Interviewer: The target is an FHA domain-containing protein from Cytophagales.

Target sequence: MKIVTVGRSAENNIILFDDKVSGKHASLTLTNNDEYYVQDFNSTNGTYVNDHKISNEPFRLMPQDVVKVGQTIIPWQTYLSESFKPQDTFTIKQSAEEEN

Starting nanobody: QVQLQESGGGLVQAGGSLRLSCAASGTISGINIMGWYRQAPGKEREFVATIFSSGLAFYADSVKGRFTISRDNAKNTVYLQMNSLKPEDTAVYYCAVDDLLSGYQKYWGQGTQVTVSS

Predicted complex (target, then binder):
Amino acid sequence: MKIVTVGRSAENNIILFDDKVSGKHASLTLTNNDEYYVQDFNSTNGTYVNDHKISNEPFRLMPQDVVKVGQTIIPWQTYLSESFKPQDTFTIKQSAEEEN
Amino acid sequence: QVQLQESGGGLVQAGGSLRLSCAASGTISGINIMGWYRQAPGKEREFVATIFSSGLAFYADSVKGRFTISRDNAKNTVYLQMNSLKPEDTAVYYCAVDDLLSGYQKYWGQGTQVTVSS
Repeated sequence: MKIVTVGRSAENNIILFDDKVSGKHASLTLTNNDEYYVQDFNSTNGTYVNDHKISNEPFRLMPQDVVKVGQTIIPWQTYLSESFKPQDTFTIKQSAEEEN
Repeated sequence: QVQLQESGGGLVQAGGSLRLSCAASGTISGINIMGWYRQAPGKEREFVATIFSSGLAFYADSVKGRFTISRDNAKNTVYLQMNSLKPEDTAVYYCAVDDLLSGYQKYWGQGTQVTVSS
């Protein structure tokens, strides 16, 4: 499962310089069943899929869907690709975590 | 930080049932994914089931119809009801939590052994 967070704050995987974007705005998820979801975190200006505002519930994306966060259309397909590495400086040492 | 406490593993005969529990403590946002993974000896850790804080659930094909994931958001606890158990289900079962407000922050439990005999 792959998760990518989007927002204006530095703790997000994808940091947007858009004043209509909340600090912690939304997440993108590639599930273990190869399904794509976007979830809005009750952002101030909302998240839009094909110009329709979504709720704060997980919303299923199709590969051709256009996602807008604040005023920014995001290349969400690229963010969820296997080759994309959204910030690789994290150290993961909190719980018992094993390689692979 | 988040601490995960797993329980409910053990030895059971084929066709039997077990219920796994995992309580998460510490600071968790209200937007998270909880799940179960398993690792058999000599194999890689594999996905079993996950559930969003909304209740939306996902299953590996090998467990669909036999296993049910559920959660109690008030207790920050995730459950795995395992029915019609098979010897192939023998593994160490790991609880995991993804806090969606913290990026790639993923927490793992220590694991609980499930052994399905005969």

Designer: All structures and binding effects discussed here are computed, not measured.

Interviewer: Numbering each chain sequentially, what does F58Y/Y59W do in the binder's CDR2?

Designer: Phe58 lies against the target's Thr31, Asn33 and Tyr37, and binder Tyr59 makes a backbone hydrogen bond to that same Asn33. With both mutated, predicted affinity falls sharply, and no reliable complex emerges. The larger side chains may not fit, though neither can be blamed alone.

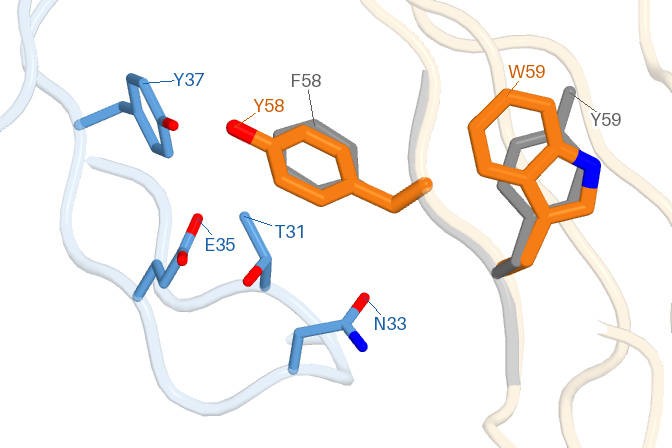
F58Y/Y59W is overlaid on the earlier pose, with old side chains gray, new ones orange, and target Thr31, Asn33, Glu35 and Tyr37 blue. Dashes in these pictures mark polar contacts in a single prediction; a bond that most other predictions lack is treated as absent in the text.

Interviewer: What about G103L/Y104F, in CDR3?

Designer: Gly103 has no stable contact, while Tyr104 rests on target Ile3. Predicted affinity is essentially unchanged, so the starting design remains the running best. Phe104 keeps the Ile3 contact, and Leu103 reaches target Glu11 and Asn12. Either that extra packing adds little or the mutations offset each other.

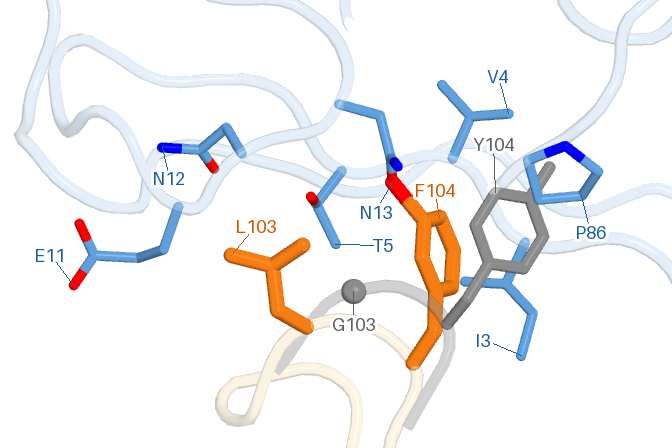
G103L/Y104F is shown near target Ile3, Thr5, Glu11 and Asn12.

Interviewer: And Y104A alone?

Designer: This removes the ring that rests on target Ile3. Predicted affinity rises greatly, making this variant the running best. Ala104 still packs against Ile3, so a methyl group is enough to reach it. The ring may have been crowding the loop against the target.

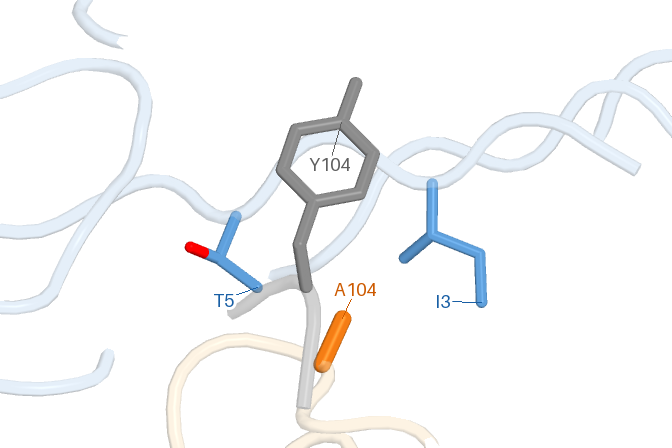
Y104A appears beside target Ile3 and Thr5, with the old binder overlaid on the new pose.

Interviewer: With Ala104 in place, what does L56V do?

Designer: Leu56, in CDR2, touches target Tyr37 and Pro58. Predicted affinity falls, and the leucine stays. Val56 makes no lasting contact, probably because valine, though also hydrophobic, is too short to reach those rings.

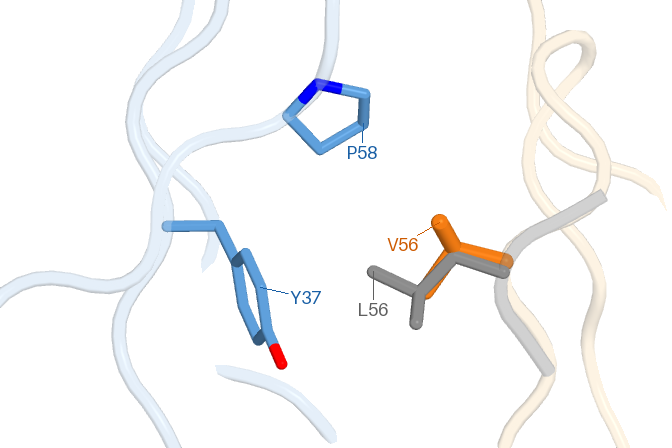
L56V is shown with target Tyr37 and Pro58.

Interviewer: How does F52V fare?

Designer: Phe52, also in CDR2, sits against target Thr29 and Pro58. The mutation brings a steep fall in predicted affinity and leaves the binder's placement uncertain. A broad aromatic face can cover both a threonine methyl and a proline ring, which valine presumably cannot.

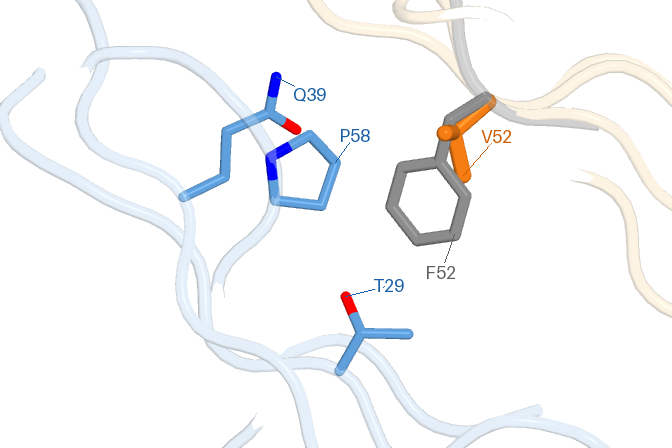
F52V is overlaid on the earlier pose near target Thr29, Gln39 and Pro58.

Interviewer: What happens with I31S/S54R?

Designer: Ile31, in CDR1, contacts target Phe41, and Ser54, in CDR2, contacts target Pro58. Predicted affinity falls. Both contacts survive, Arg54 adds packing and a salt bridge with target Glu57, and binder Asp98 gains target Met1. However, binder Leu101 loses its backbone hydrogen bond to target Lys24. That loss, or poorer hydrophobic cover of Phe41, may outweigh the gains.

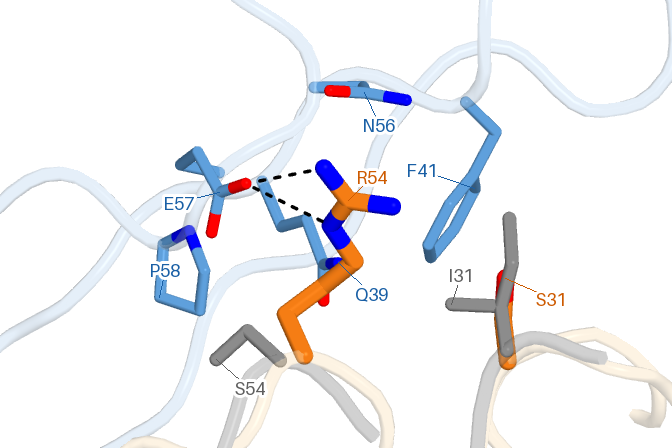
I31S/S54R is shown with target Phe41, Glu57 and Pro58.

Interviewer: And F52L/D98L?

Designer: Phe52 covers target Thr29 and Pro58, while Asp98, in CDR3, lies against target Ile3. Predicted affinity falls a long way, with no dependable structure to inspect. The mutations aren't separated, but together with F52V the result suggests that position 52 needs its ring.

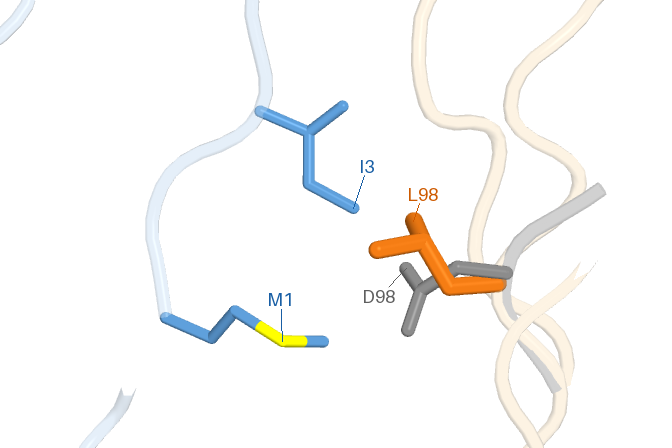
D98L is overlaid on the earlier pose beside target Met1 and Ile3.

Interviewer: What does F58L/D98N do?

Designer: Phe58 spans target Thr31, Asn33 and Tyr37, and binder Asp98 meets target Ile3. This pair lowers predicted affinity. Asn98 keeps its partner, but Leu58 retains only Thr31, and binder Phe52 loses target Thr29. My inference is that the ring at 58 helps seat CDR2, although losing the charge at 98 could also matter.

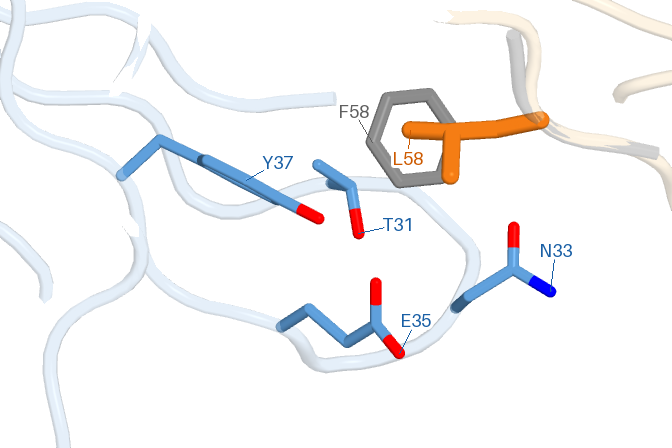
F58L is shown with target Thr31, Asn33, Glu35 and Tyr37.

Interviewer: How about I31L/L56V?

Designer: Ile31 leans on target Phe41, and binder Leu56 on target Tyr37 and Pro58. The fall in predicted affinity is large, and the binder cannot be placed with confidence. Since L56V alone costs less, changing the branching at 31 probably adds to the damage.

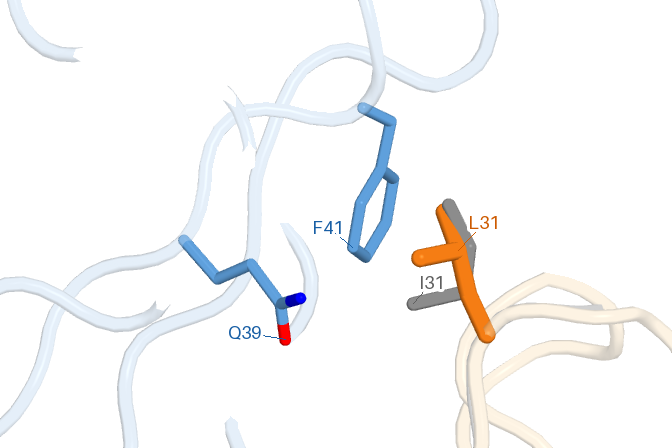
I31L is shown near target Gln39 and Phe41.

Interviewer: What comes of G103S?

Designer: Gly103 only grazes target Thr5, Glu11 and Asn13. With serine, predicted affinity falls. Ser103 still brushes Thr5 and Glu11, and so small a change in contacts doesn't explain the result.

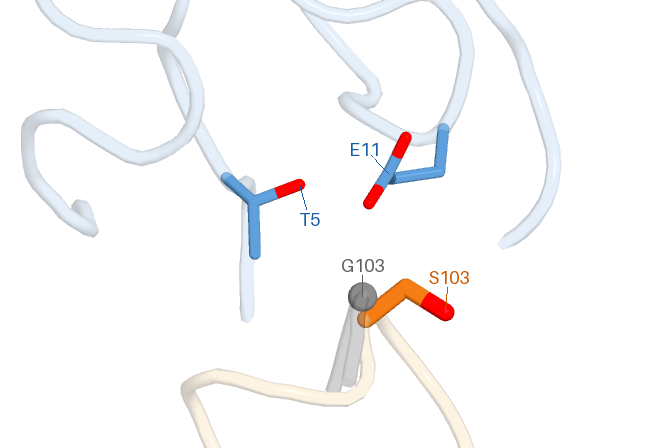
G103S is shown beside target Thr5 and Glu11.

Interviewer: And S102R/Q105K?

Designer: Neither of these CDR3 residues has a steady partner on the target. Predicted affinity rises, and both mutations join Ala104 in the running best. Arg102 and Lys105 make no stable contacts either. The target sequence is acidic overall, so added positive charge might help from a distance, but that is conjecture.

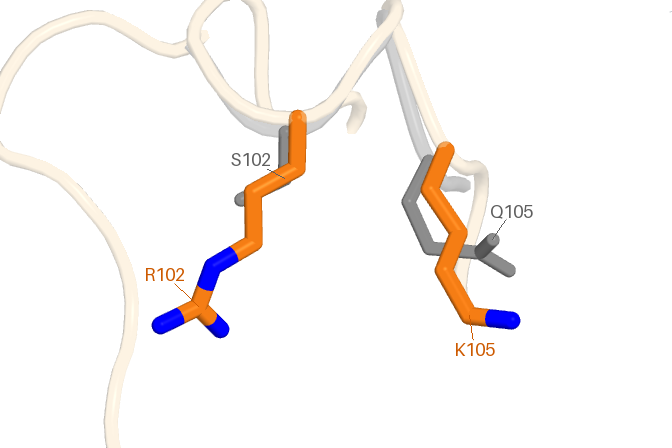
S102R/Q105K is shown, with no target residue close enough to draw.

Interviewer: On that background, what does L56R/F58W do?

Designer: Both residues touch target Tyr37, with Leu56 also reaching target Pro58, and Phe58 target Thr31 and Asn33. Predicted affinity falls heavily, and no trustworthy pose results. A charge in place of hydrophobic packing, a bulkier ring, or both could disrupt this shared patch.

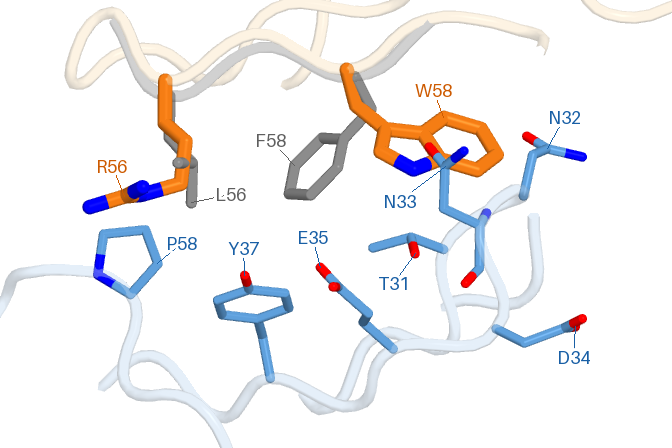
L56R/F58W is overlaid on the earlier pose near target Thr31, Asn33, Tyr37 and Pro58.

Interviewer: What about S54M?

Designer: Ser54 sits against target Pro58. Methionine sends predicted affinity far down and leaves the contacts unresolved. Both long side chains tried here appear in losing variants, so space may be limited. Arginine's salt bridge to target Glu57 may have partly compensated, an option methionine lacks.

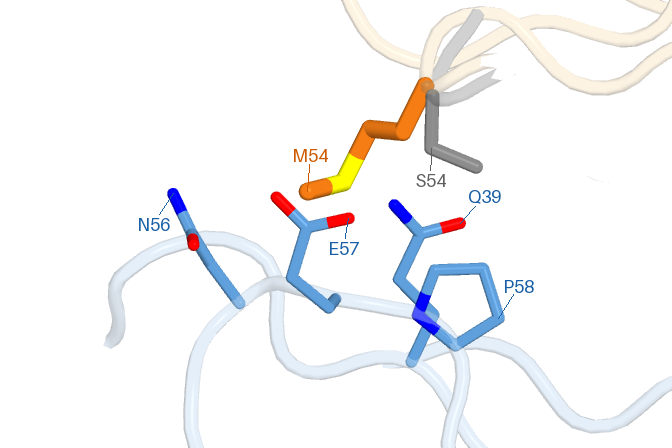
S54M is overlaid on the earlier pose near target Gln39, Asn56, Glu57 and Pro58.

Interviewer: How does S53T/A104G fare?

Designer: Ser53, in CDR2, has no persistent contact, and Ala104 packs against target Ile3. Predicted affinity rises, so this variant becomes the running best. Thr53 gains no steady partner, and Gly104 only skims target Ile3 and Thr5. Less bulk at 104 may let CDR3 settle, in line with Y104A, but threonine could instead be steadying CDR2.

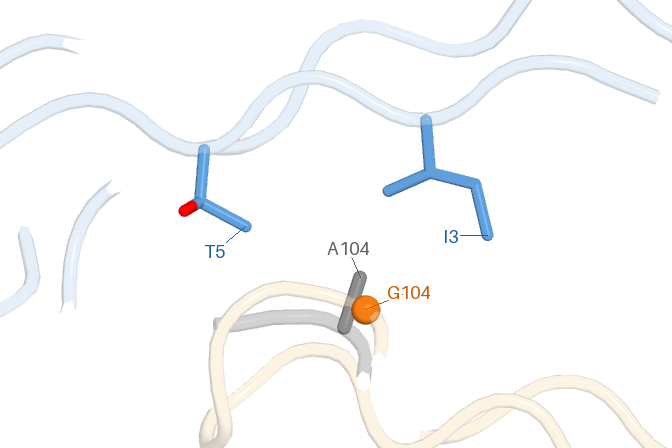
A104G is shown with target Ile3 and Thr5.

Interviewer: From there, what happens with Y59F/L100D?

Designer: Tyr59 has its backbone hydrogen bond to target Asn33, and Leu100, in CDR3, contacts target Ile3 and Phe41. Predicted affinity falls steeply, without a credible complex. Putting a carboxylate against two hydrophobic side chains is the likelier cause, since phenylalanine can still make a backbone bond, but neither mutation is tested alone.

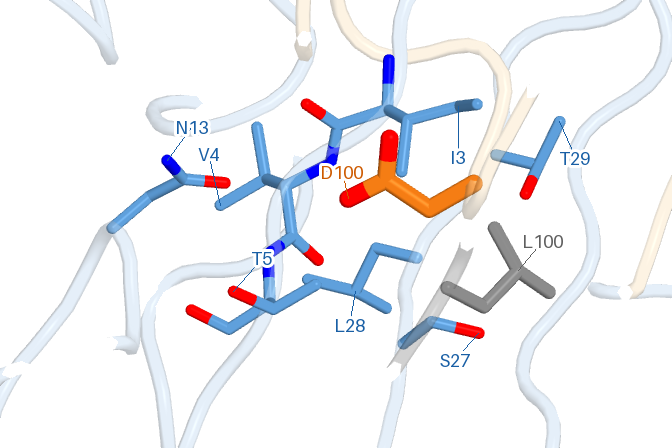
L100D is overlaid on the earlier pose near target Ile3, Thr5, Ser27 and Thr29.

Interviewer: And I31N/G103T?

Designer: Ile31 rests on target Phe41, while binder Gly103 lightly touches target Thr5, Glu11 and Asn13. There is a large fall in predicted affinity. Asn31 still meets Phe41 and Thr103 hydrogen-bonds to Asn13, but binder Leu101 loses its backbone bond to target Lys24. The I31S/S54R variant loses it too, hinting that a polar residue at 31 unsettles CDR3 around Phe41.

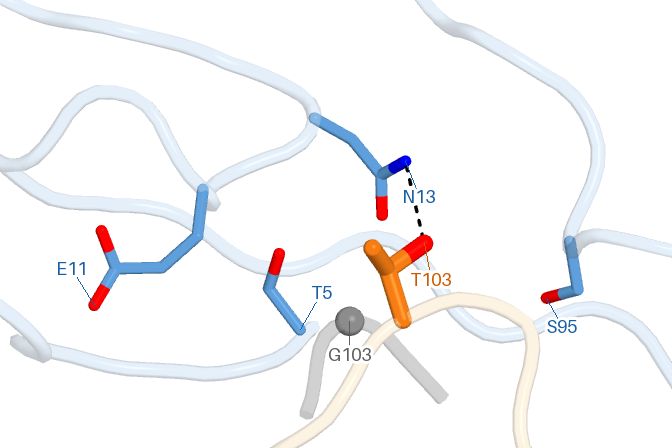
G103T is shown near target Thr5, Glu11 and Asn13.

Interviewer: Which design is best overall?

Designer: It is the variant carrying S53T/S102R/Y104G/Q105K, whose predicted affinity is far above the starting design's and whose interface is modelled with confidence.

Final sequence: QVQLQESGGGLVQAGGSLRLSCAASGTISGINIMGWYRQAPGKEREFVATIFTSGLAFYADSVKGRFTISRDNAKNTVYLQMNSLKPEDTAVYYCAVDDLLRGGKKYWGQGTQVTVSS

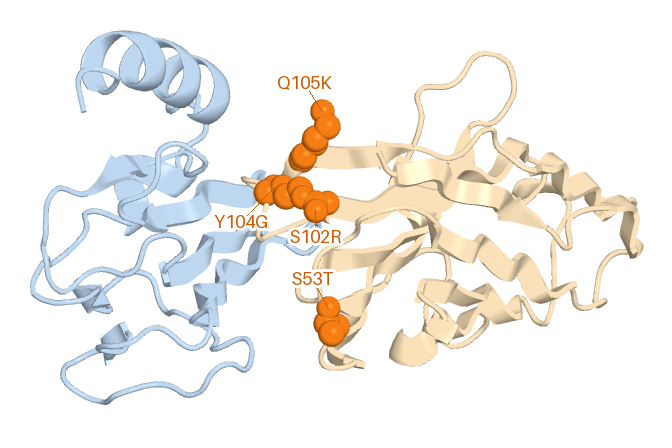
The final complex has the target in pale blue and the binder in pale orange, with side chains that differ from the start as orange spheres.

Interviewer: So what does this target want from a binder?

Designer: The predictions favor preserving two largely hydrophobic patches. In the binder's CDR2, that means phenylalanine at 52 against target Thr29 and Pro58, leucine at 56 reaching target Tyr37 and Pro58, and phenylalanine at 58 across target Thr31, Asn33 and Tyr37. Alongside them, binder Tyr59 makes a backbone bond to target Asn33, and framework Phe47 meets target Asn32.

In the other patch, binder Ile31, Leu100 and Leu101 gather around target Phe41, with Leu101 also bonding to target Lys24. Binder Ile33, Asp98 and Leu100 between them cover target Met1 and Ile3.

The predicted gains lie around these patches. The clearest is a small residue at binder position 104. Arg102 with Lys105 is favored as a pair, as is Thr53 with Gly104, while no variant that replaces Gly103 comes out ahead. The predictions argue against shortening the CDR2 anchors and, less directly, against enlarging 58, long side chains at 54, and polar or charged residues at 31, 56 or 100. They give no reason to trade that packing for an extra salt bridge or hydrogen bond.